Reshaping a helical minibinder against a DUF2693 protein

The binder, a small helical protein, covered a stretch of β-strands and adjoining loops on a DUF2693 domain-containing protein from Bacteroidales, a surface that mixes aromatic, polar and charged side chains. Structures and binding outcomes here were all predicted, and no affinity was measured.

Target sequence: MTVNINMKFIHRYSKNLSCIILAETARGWKVSQTETFVNSRKKPKVTIQYYDKIWFDDQKGQWVANNQQ

Starting binder: QEEEDERLIREYLREQREIIIRAIRRYLRARAAGQLGEEEQESLREFLENRINQFVTHATAFVRYRRPGISRRRARRMVRRFRRRPRRRLNQ

The two are predicted to dock like this:
Amino acid sequence: MTVNINMKFIHRYSKNLSCIILAETARGWKVSQTETFVNSRKKPKVTIQYYDKIWFDDQKGQWVANNQQ
Amino acid sequence: QEEEDERLIREYLREQREIIIRAIRRYLRARAAGQLGEEEQESLREFLENRINQFVTHATAFVRYRRPGISRRRARRMVRRFRRRPRRRLNQ
């Protein structure tokens, strides 16, 4: 699978953890990562994160393209 | 049942920790061999520190996936015990 800017990913183990690709880096990808909190007044936590390529690998990666529901 | 989930959680945490330790080991070897400039050393160290923090977030998600009744706080606390060794190694 080819990773591109603006692609959206959801965490393999939690629908409350997601990210969107902002830019390519030398080691992988800069993303905007969002964590939501079910049944809580807490606002979504949005952070900038840097991941290497293996996090998006089809077999070993924990980020899964948002079409695998 | 619950014992199987606890075993799978421990196995996952150990496996994910090992991946991070291997990355730290490669960094330490390259640094010791003089293969990294000062700027490269700091950049890689920061990347690895972020990798350790990302482990906590992602492993907490896995623990809660296996034990849906556990609170995020308790799951995170469990995962933090596995963070000790990678942090110690990175600070050598």
């Amino acid at each position: 699978m080819t990773v591109n800017i603006n692609m959206k990913f959801i965490h393999r183990y939690s629908k409350n953890l997601s990210c969107i690709i902002l830019a390519e880096t030398a080691r992988g990808w800069k993303v905007s990562q969002t964590e939501t909190f079910v049944n809580s007044r807490k606002k979504p936590k949005v952070t900038i994160q840097y991941y290497d390529k293996i996090w998006f690998d089809d077999q070993k990666g924990q980020w899964v393209a948002n079409n695998q529901q | 049942q619950e014992e199987e989930d606890e075993r799978l959680i421990r196995e996952y945490l150990r496996e994910q920790r090992e991946i991070i330790i291997r990355a730290i080991r490669r960094y330490l070897r390259a640094r010791a061999a003089g293969q990294l400039g000062e700027e490269e050393q700091e950049s890689l160290r920061e990347f690895l520190e972020n990798r350790i923090n990302q482990f906590v977030t992602h492993a907490t998600a896995f623990v809660r996936y296996r034990r849906p009744g556990i609170s995020r706080r308790r799951a995170r606390r469990m995962v933090r015990r596995f963070r000790r060794r990678p942090r110690r190694r990175l600070n050598q």

Every change was made in the binder, and each design was compared with the template, the best sequence up to that point.

1. Q16N+R51E+F62G altered Gln16, which grazed target Gln62; Arg51, salt-bridged to target Asp52; and Phe62, which lay against target Tyr13. Predicted binding was greatly reduced, and no reliable complex emerged. An acid facing the aspartate and the loss of an aromatic ring were both plausible causes.

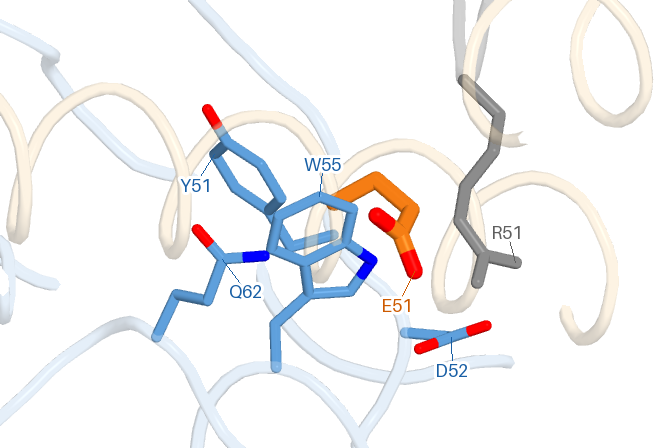
R51E laid onto the template's pose near target Tyr51, Asp52 and Trp55, with the old side chain gray, the new one orange and the target blue. Only one of the repeated predictions is pictured each time, with dashes for its possible hydrogen bonds; the description keeps to bonds found in a majority of the models.

2. F62G+Y65R replaced two rings on the second helix, both resting on target Tyr13. This design was predicted to bind far worse. It found no dependable pose, probably because Tyr13 lost its aromatic cover, though glycine may also have loosened the helix.

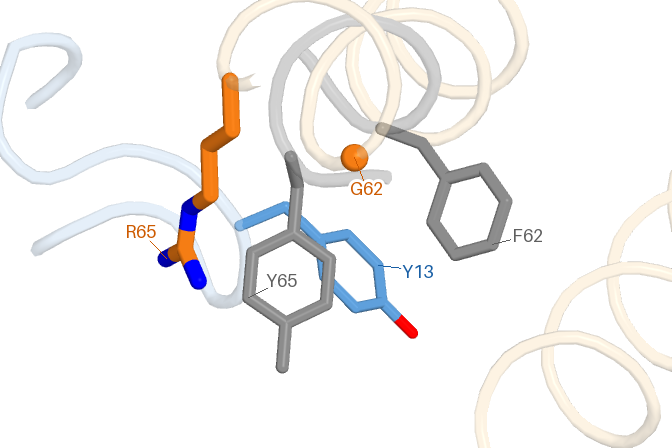
Y65R and F62G laid onto the template's pose beside target Tyr13.

3. In F47Y+A61T+R72M, Phe47 had leaned on target Arg27 and Asp52, Ala61 had skimmed target His11, Tyr13 and Ser14, and Arg72 had paired with target Glu35 beside Phe37. Predicted binding was weaker, with the placement uncertain. Methionine could not keep the salt bridge, and threonine may have crowded its site.

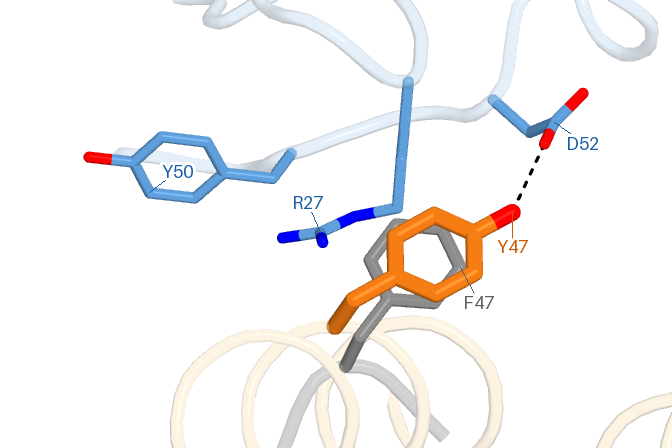
F47Y with target Arg27, Tyr50 and Asp52.

4. Q54E+T57L changed Thr57, which touched target Leu17, and Gln54, which lay on target Tyr51 and hydrogen-bonded to target Gln49 and the Tyr50 backbone. Predicted binding was reduced and the docking was unresolved. Glutamate lacks the amide's hydrogen-bond donor, which may have mattered.

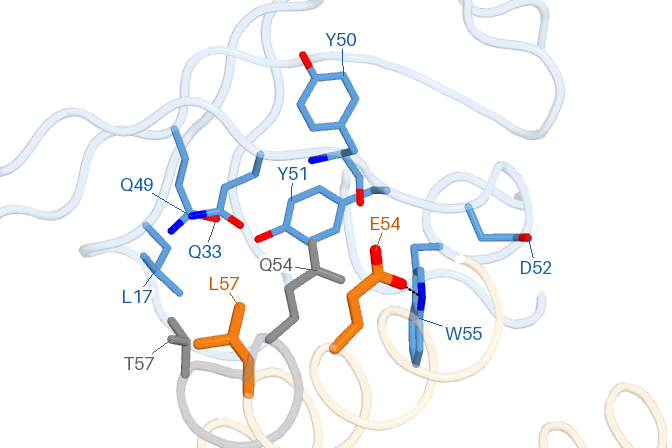
Q54E and T57L near target Leu17, Gln49, Tyr50 and Tyr51.

5. Q54S+H58F+R72K involved Gln54, Arg72 and His58, the last hydrogen-bonded to target His11 and Tyr51 and nestled against target Trp55 and Trp63. The design was predicted to bind worse and lacked a trustworthy pose. Serine was perhaps too short to replace glutamine, and phenylalanine offered no hydrogen bonds.

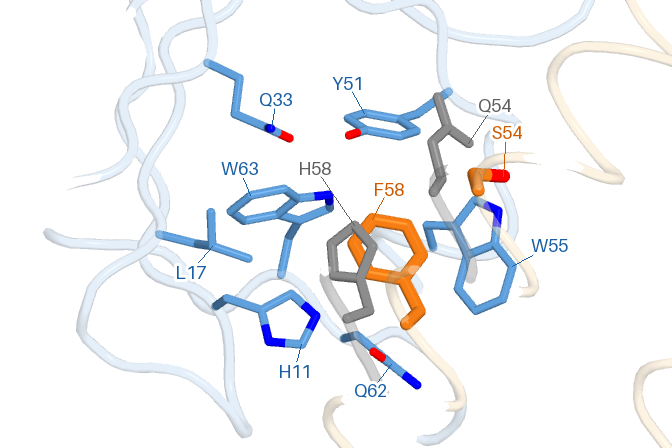
H58F and Q54S among target His11, Tyr51, Trp55 and Trp63.

6. Y12V+Q16N shortened two residues of the first helix: Tyr12, hydrogen-bonded to target Gln62, and Gln16, which brushed it. Predicted binding was essentially unchanged, so the template stayed. The hydrogen bond vanished, but the binder shifted, bringing its Arg26 onto target Arg27 and its Glu39 onto target Tyr50, possibly in compensation.

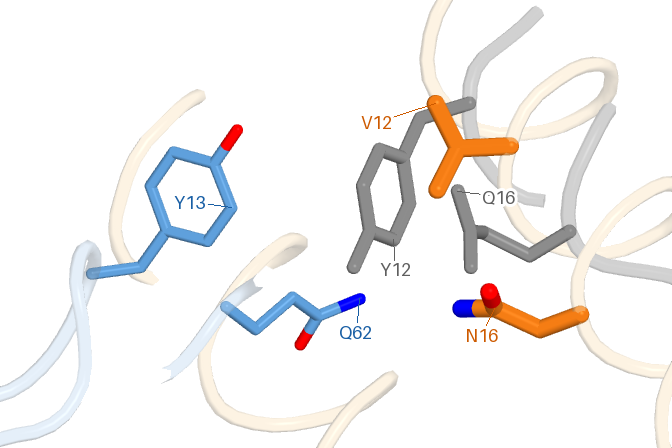
Q16N and Y12V near target Tyr13 and Gln62.

7. F47H+H58V+A61Y changed Phe47, on target Arg27 and Asp52, together with His58 and Ala61, both near target His11. Predicted binding was weaker, and the model could not place the binder with confidence. Valine could not hydrogen-bond to His11, and tyrosine may have been too large for the alanine's site.

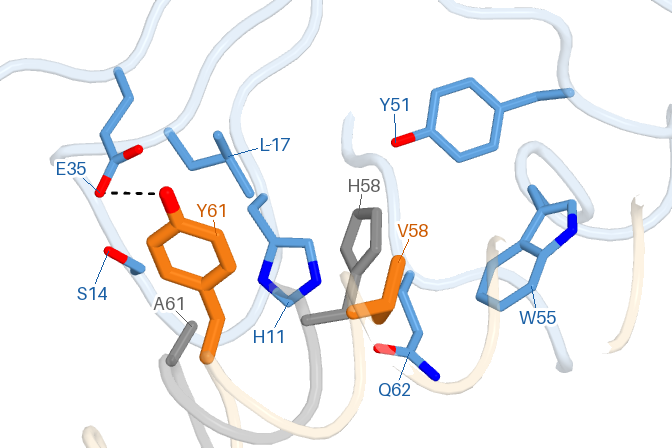
H58V and A61Y with target His11, Ser14, Tyr51 and Trp55.

8. E18P+I19P+H58S replaced two first-helix residues without steady target contacts, along with His58 in its aromatic cluster. Predicted binding was improved, and all three changes entered the template. Ser58 kept a hydrogen bond to target His11 and contact with Trp55, while binder Gln54 reached target Trp55 and Ala61 settled on target Tyr13. A smaller polar residue may have let the helix sit closer, although the prolines, which made no lasting contact, could have helped by reshaping their own helix.

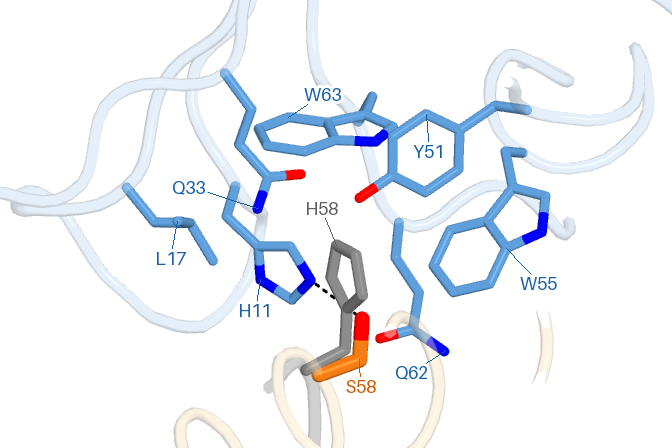
H58S among target His11, Tyr51, Trp55 and Trp63.

9. Q41E+L44F+R45F fell around the start of the second helix, where only Leu44 came near the target, at Arg27. The design was predicted to bind better and became the template. None of the new side chains held a steady contact, so the interface did not readily explain the gain. Elsewhere, binder Tyr12 met target Tyr13 and Ser58 packed against target His11.

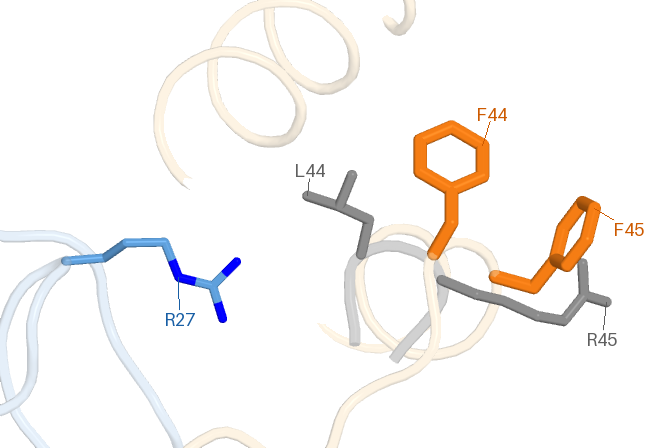
L44F and R45F near target Arg27.

10. R51Y+Q54R changed two residues hydrogen-bonded to the target's Tyr50 backbone, with Arg51 also paired to target Asp52 and Gln54 bonded to target Gln49. Predicted binding was much weaker. Binder Tyr51 lost touch with the target, while Arg54 kept the backbone bond and aromatic packing but missed Gln49. Either loss could have contributed.

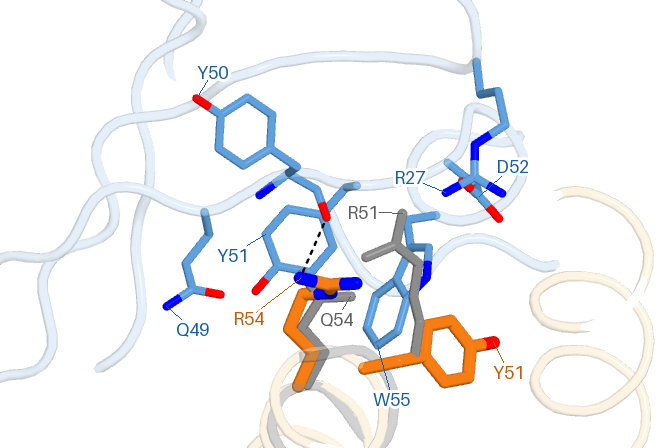
Q54R and R51Y with target Gln49, Tyr50, Tyr51 and Asp52.

11. L36F+Q54F altered Leu36, a loop residue with no regular partner, and Gln54, on the target strand from Gln49 to Tyr51. Predicted binding was sharply reduced, leaving no credible pose. A ring could not supply the glutamine's hydrogen bonds, which was the likelier problem.

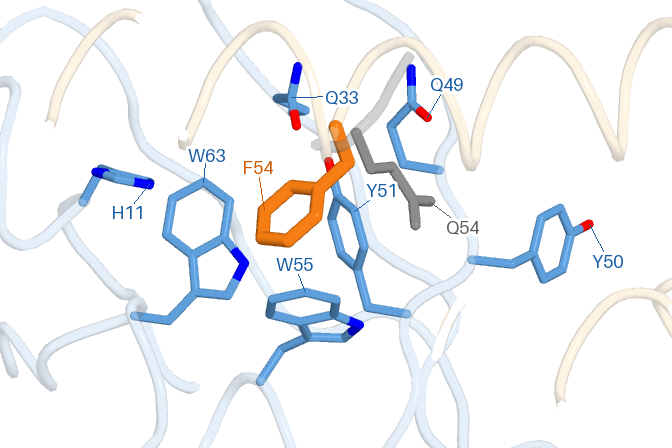
Q54F near target Gln49, Tyr50, Tyr51 and Trp55.

12. R26K+A61L changed Arg26, then without a steady contact, and Ala61, which sat on target Tyr13. The design was predicted to bind worse. Lys26 only grazed target Arg27. Leu61 reached target His11, Ser14 and Leu17, but binder Thr57 and Ser58 lost their packing on Leu17 and His11, suggesting that the added bulk propped the helix away.

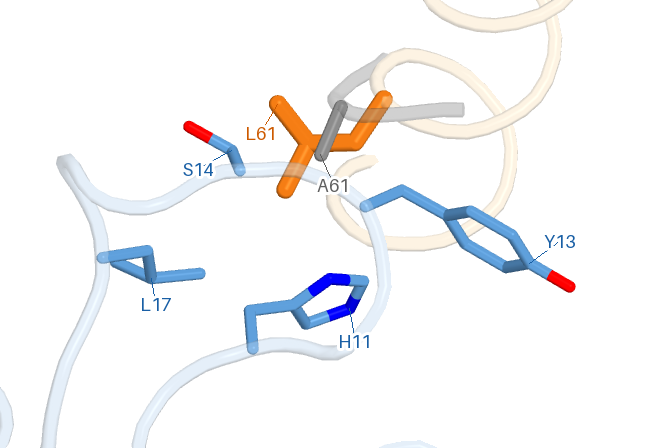
A61L with target His11, Tyr13, Ser14 and Leu17.

13. Q16N+F62L shortened Gln16, at the edge of target Gln62, and replaced Phe62 on target Tyr13. Predicted binding was far weaker. Leu62 still touched Tyr13, but binder Tyr12 lost its packing there and its hydrogen bond to Gln62. Since Q16N had been tolerated in design 6, on an earlier template, the missing ring was the stronger suspect.

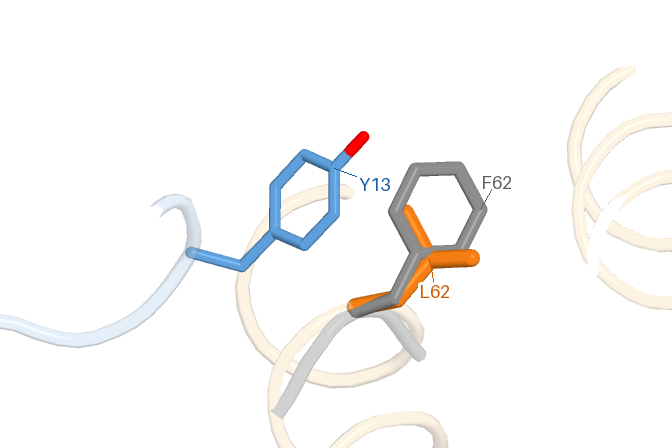
F62L beside target Tyr13.

14. R51I+A61P changed Arg51, with its polar contacts to target Tyr50 and Asp52, and Ala61, against target Tyr13. Predicted binding was heavily reduced, and no convincing complex formed. Proline may have kinked the main contact helix, while isoleucine put a hydrophobic group in a polar spot.

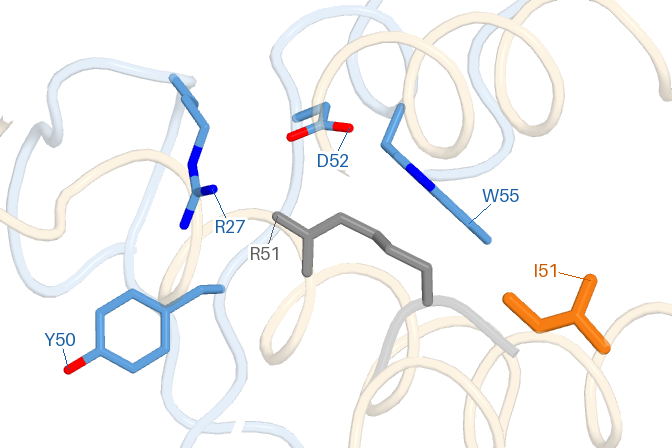
R51I laid onto the template's pose near target Arg27, Tyr50 and Asp52.

15. In Y12M+R14E+S58H, Tyr12 had touched target Tyr13 and Gln62, Arg14 had no steady partner, and Ser58 had bonded to target His11. The design was predicted to bind much worse, with no reliable placement. Restoring histidine may have undone the fit gained in design 8, though the other changes clouded that reading.

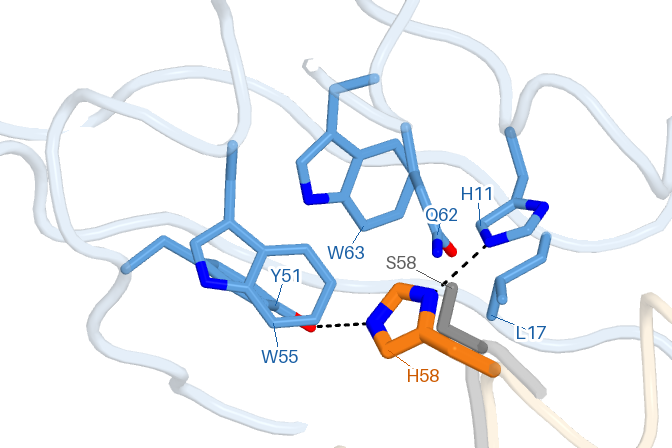
S58H among target His11, Tyr51, Trp55 and Trp63.

16. R26Y+E39Q+Q54S changed Arg26, still unengaged; Glu39, barely reaching target Tyr50; and the hydrogen-bonding Gln54. Predicted binding was far weaker and the pose indeterminate. As in design 5, serine probably could not span the distance to target Gln49 and the Tyr50 backbone.

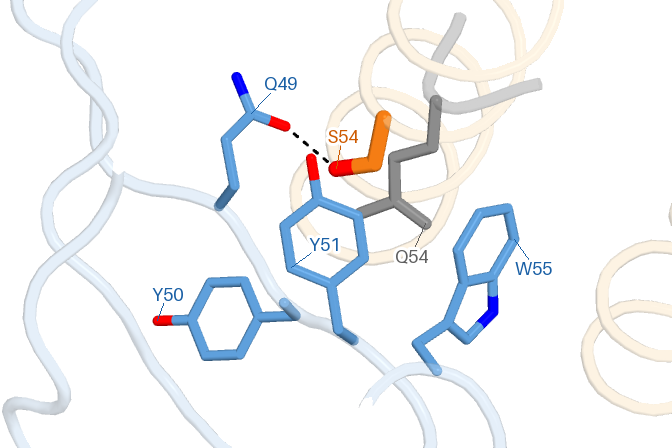
Q54S with target Gln49, Tyr50, Tyr51 and Trp55.

17. A23Q+R51Q lengthened Ala23, which had no steady contact, and neutralized Arg51, which paired with target Asp52 but lay close to target Arg27. Predicted binding was stronger, and both changes were carried forward. Gln23 hydrogen-bonded to target Trp55 and packed against Asp52 and Ile54, while Gln51 only skimmed the surface. Binder Arg26 took over the Asp52 salt bridge, and Pro19 met target Ile54. The gain may have come from engaging the first helix, relieving repulsion from Arg27, or both.

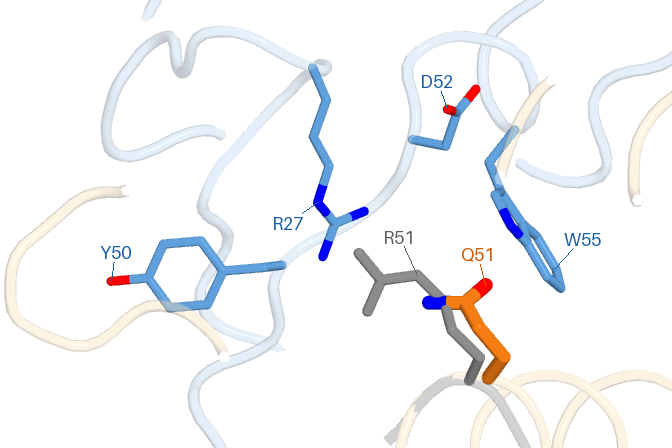
R51Q near target Arg27, Tyr50, Asp52 and Trp55.

18. Y12M+T57I+Y65H replaced the residues touching target Gln62, Leu17 and Tyr13, respectively. Predicted binding was greatly reduced, with no secure pose. Tyr12 had been expendable in design 6, so crowding by isoleucine or poorer cover of Tyr13 by histidine seemed plausible, but methionine could not be excluded.

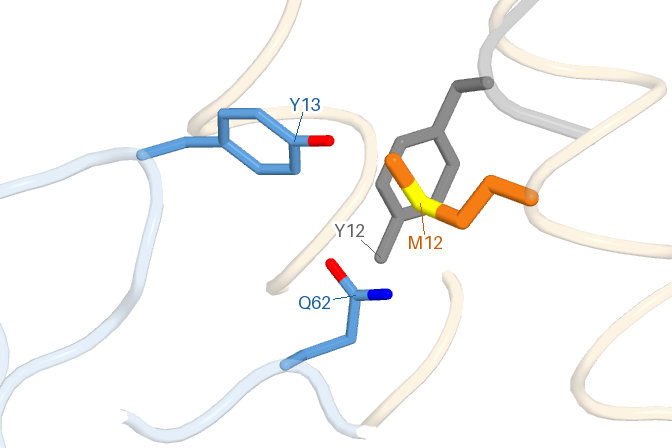
Y12M near target Tyr13 and Gln62.

19. E15I+F47D+L90F changed Glu15, grazing target Tyr13; Phe47, against target Arg27; and Leu90, in the binder's tail without a steady contact. The design was predicted to bind far worse. Asp47 formed a salt bridge with Arg27, but Ile15 made only glancing contacts and Phe90 none that lasted. Binder Tyr12 lost its bond to target Gln62, and Gln23 its packing on target Asp52. The new ion pair may have been a poor trade for the ring.

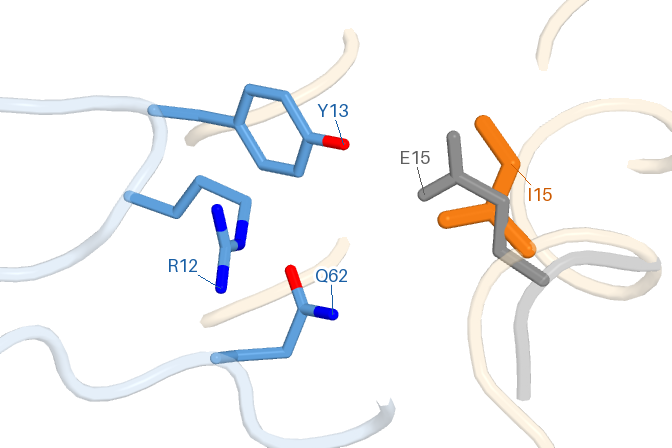
E15I near target Arg12, Tyr13 and Gln62.

Design 17 was the best overall, carrying E18P+I19P+A23Q+Q41E+L44F+R45F+R51Q+H58S. It was predicted to bind far better than the starting binder, with a confidently modelled interface.

Final binder: QEEEDERLIREYLREQRPPIIRQIRRYLRARAAGQLGEEEEESFFEFLENQINQFVTSATAFVRYRRPGISRRRARRMVRRFRRRPRRRLNQ

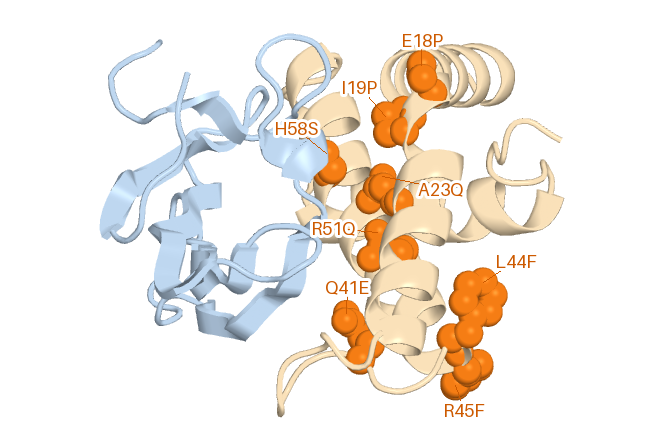
The final complex, with the target pale blue, the binder pale orange and side chains that differ from the start as orange spheres.

Because changes always came in groups, the preferences at single positions remain inferences. The predictions favored a close-fitting second helix: Gln54 hydrogen-bonded to target Gln49 and the Tyr50 backbone, Thr57 on target Leu17, a small polar Ser58 at target His11, and a small Ala61 with aromatic Phe62 and Tyr65 around target Tyr13. Phe47 lay on target Arg27, and neutral, polar glutamine served at 51.

Around this core, the favored design placed Gln23 at target Trp55, Pro19 on target Ile54, and Arg26 and Arg72 opposite target Asp52 and Glu35. Its acidic loop paired Glu39 with target Lys30, and Glu40 and Glu41 with target Arg27. The predictions argued against replacing Gln54, adding bulk or proline at 61, putting large or nonpolar residues at 58, and giving up the binder's rings at 47, 62 and 65.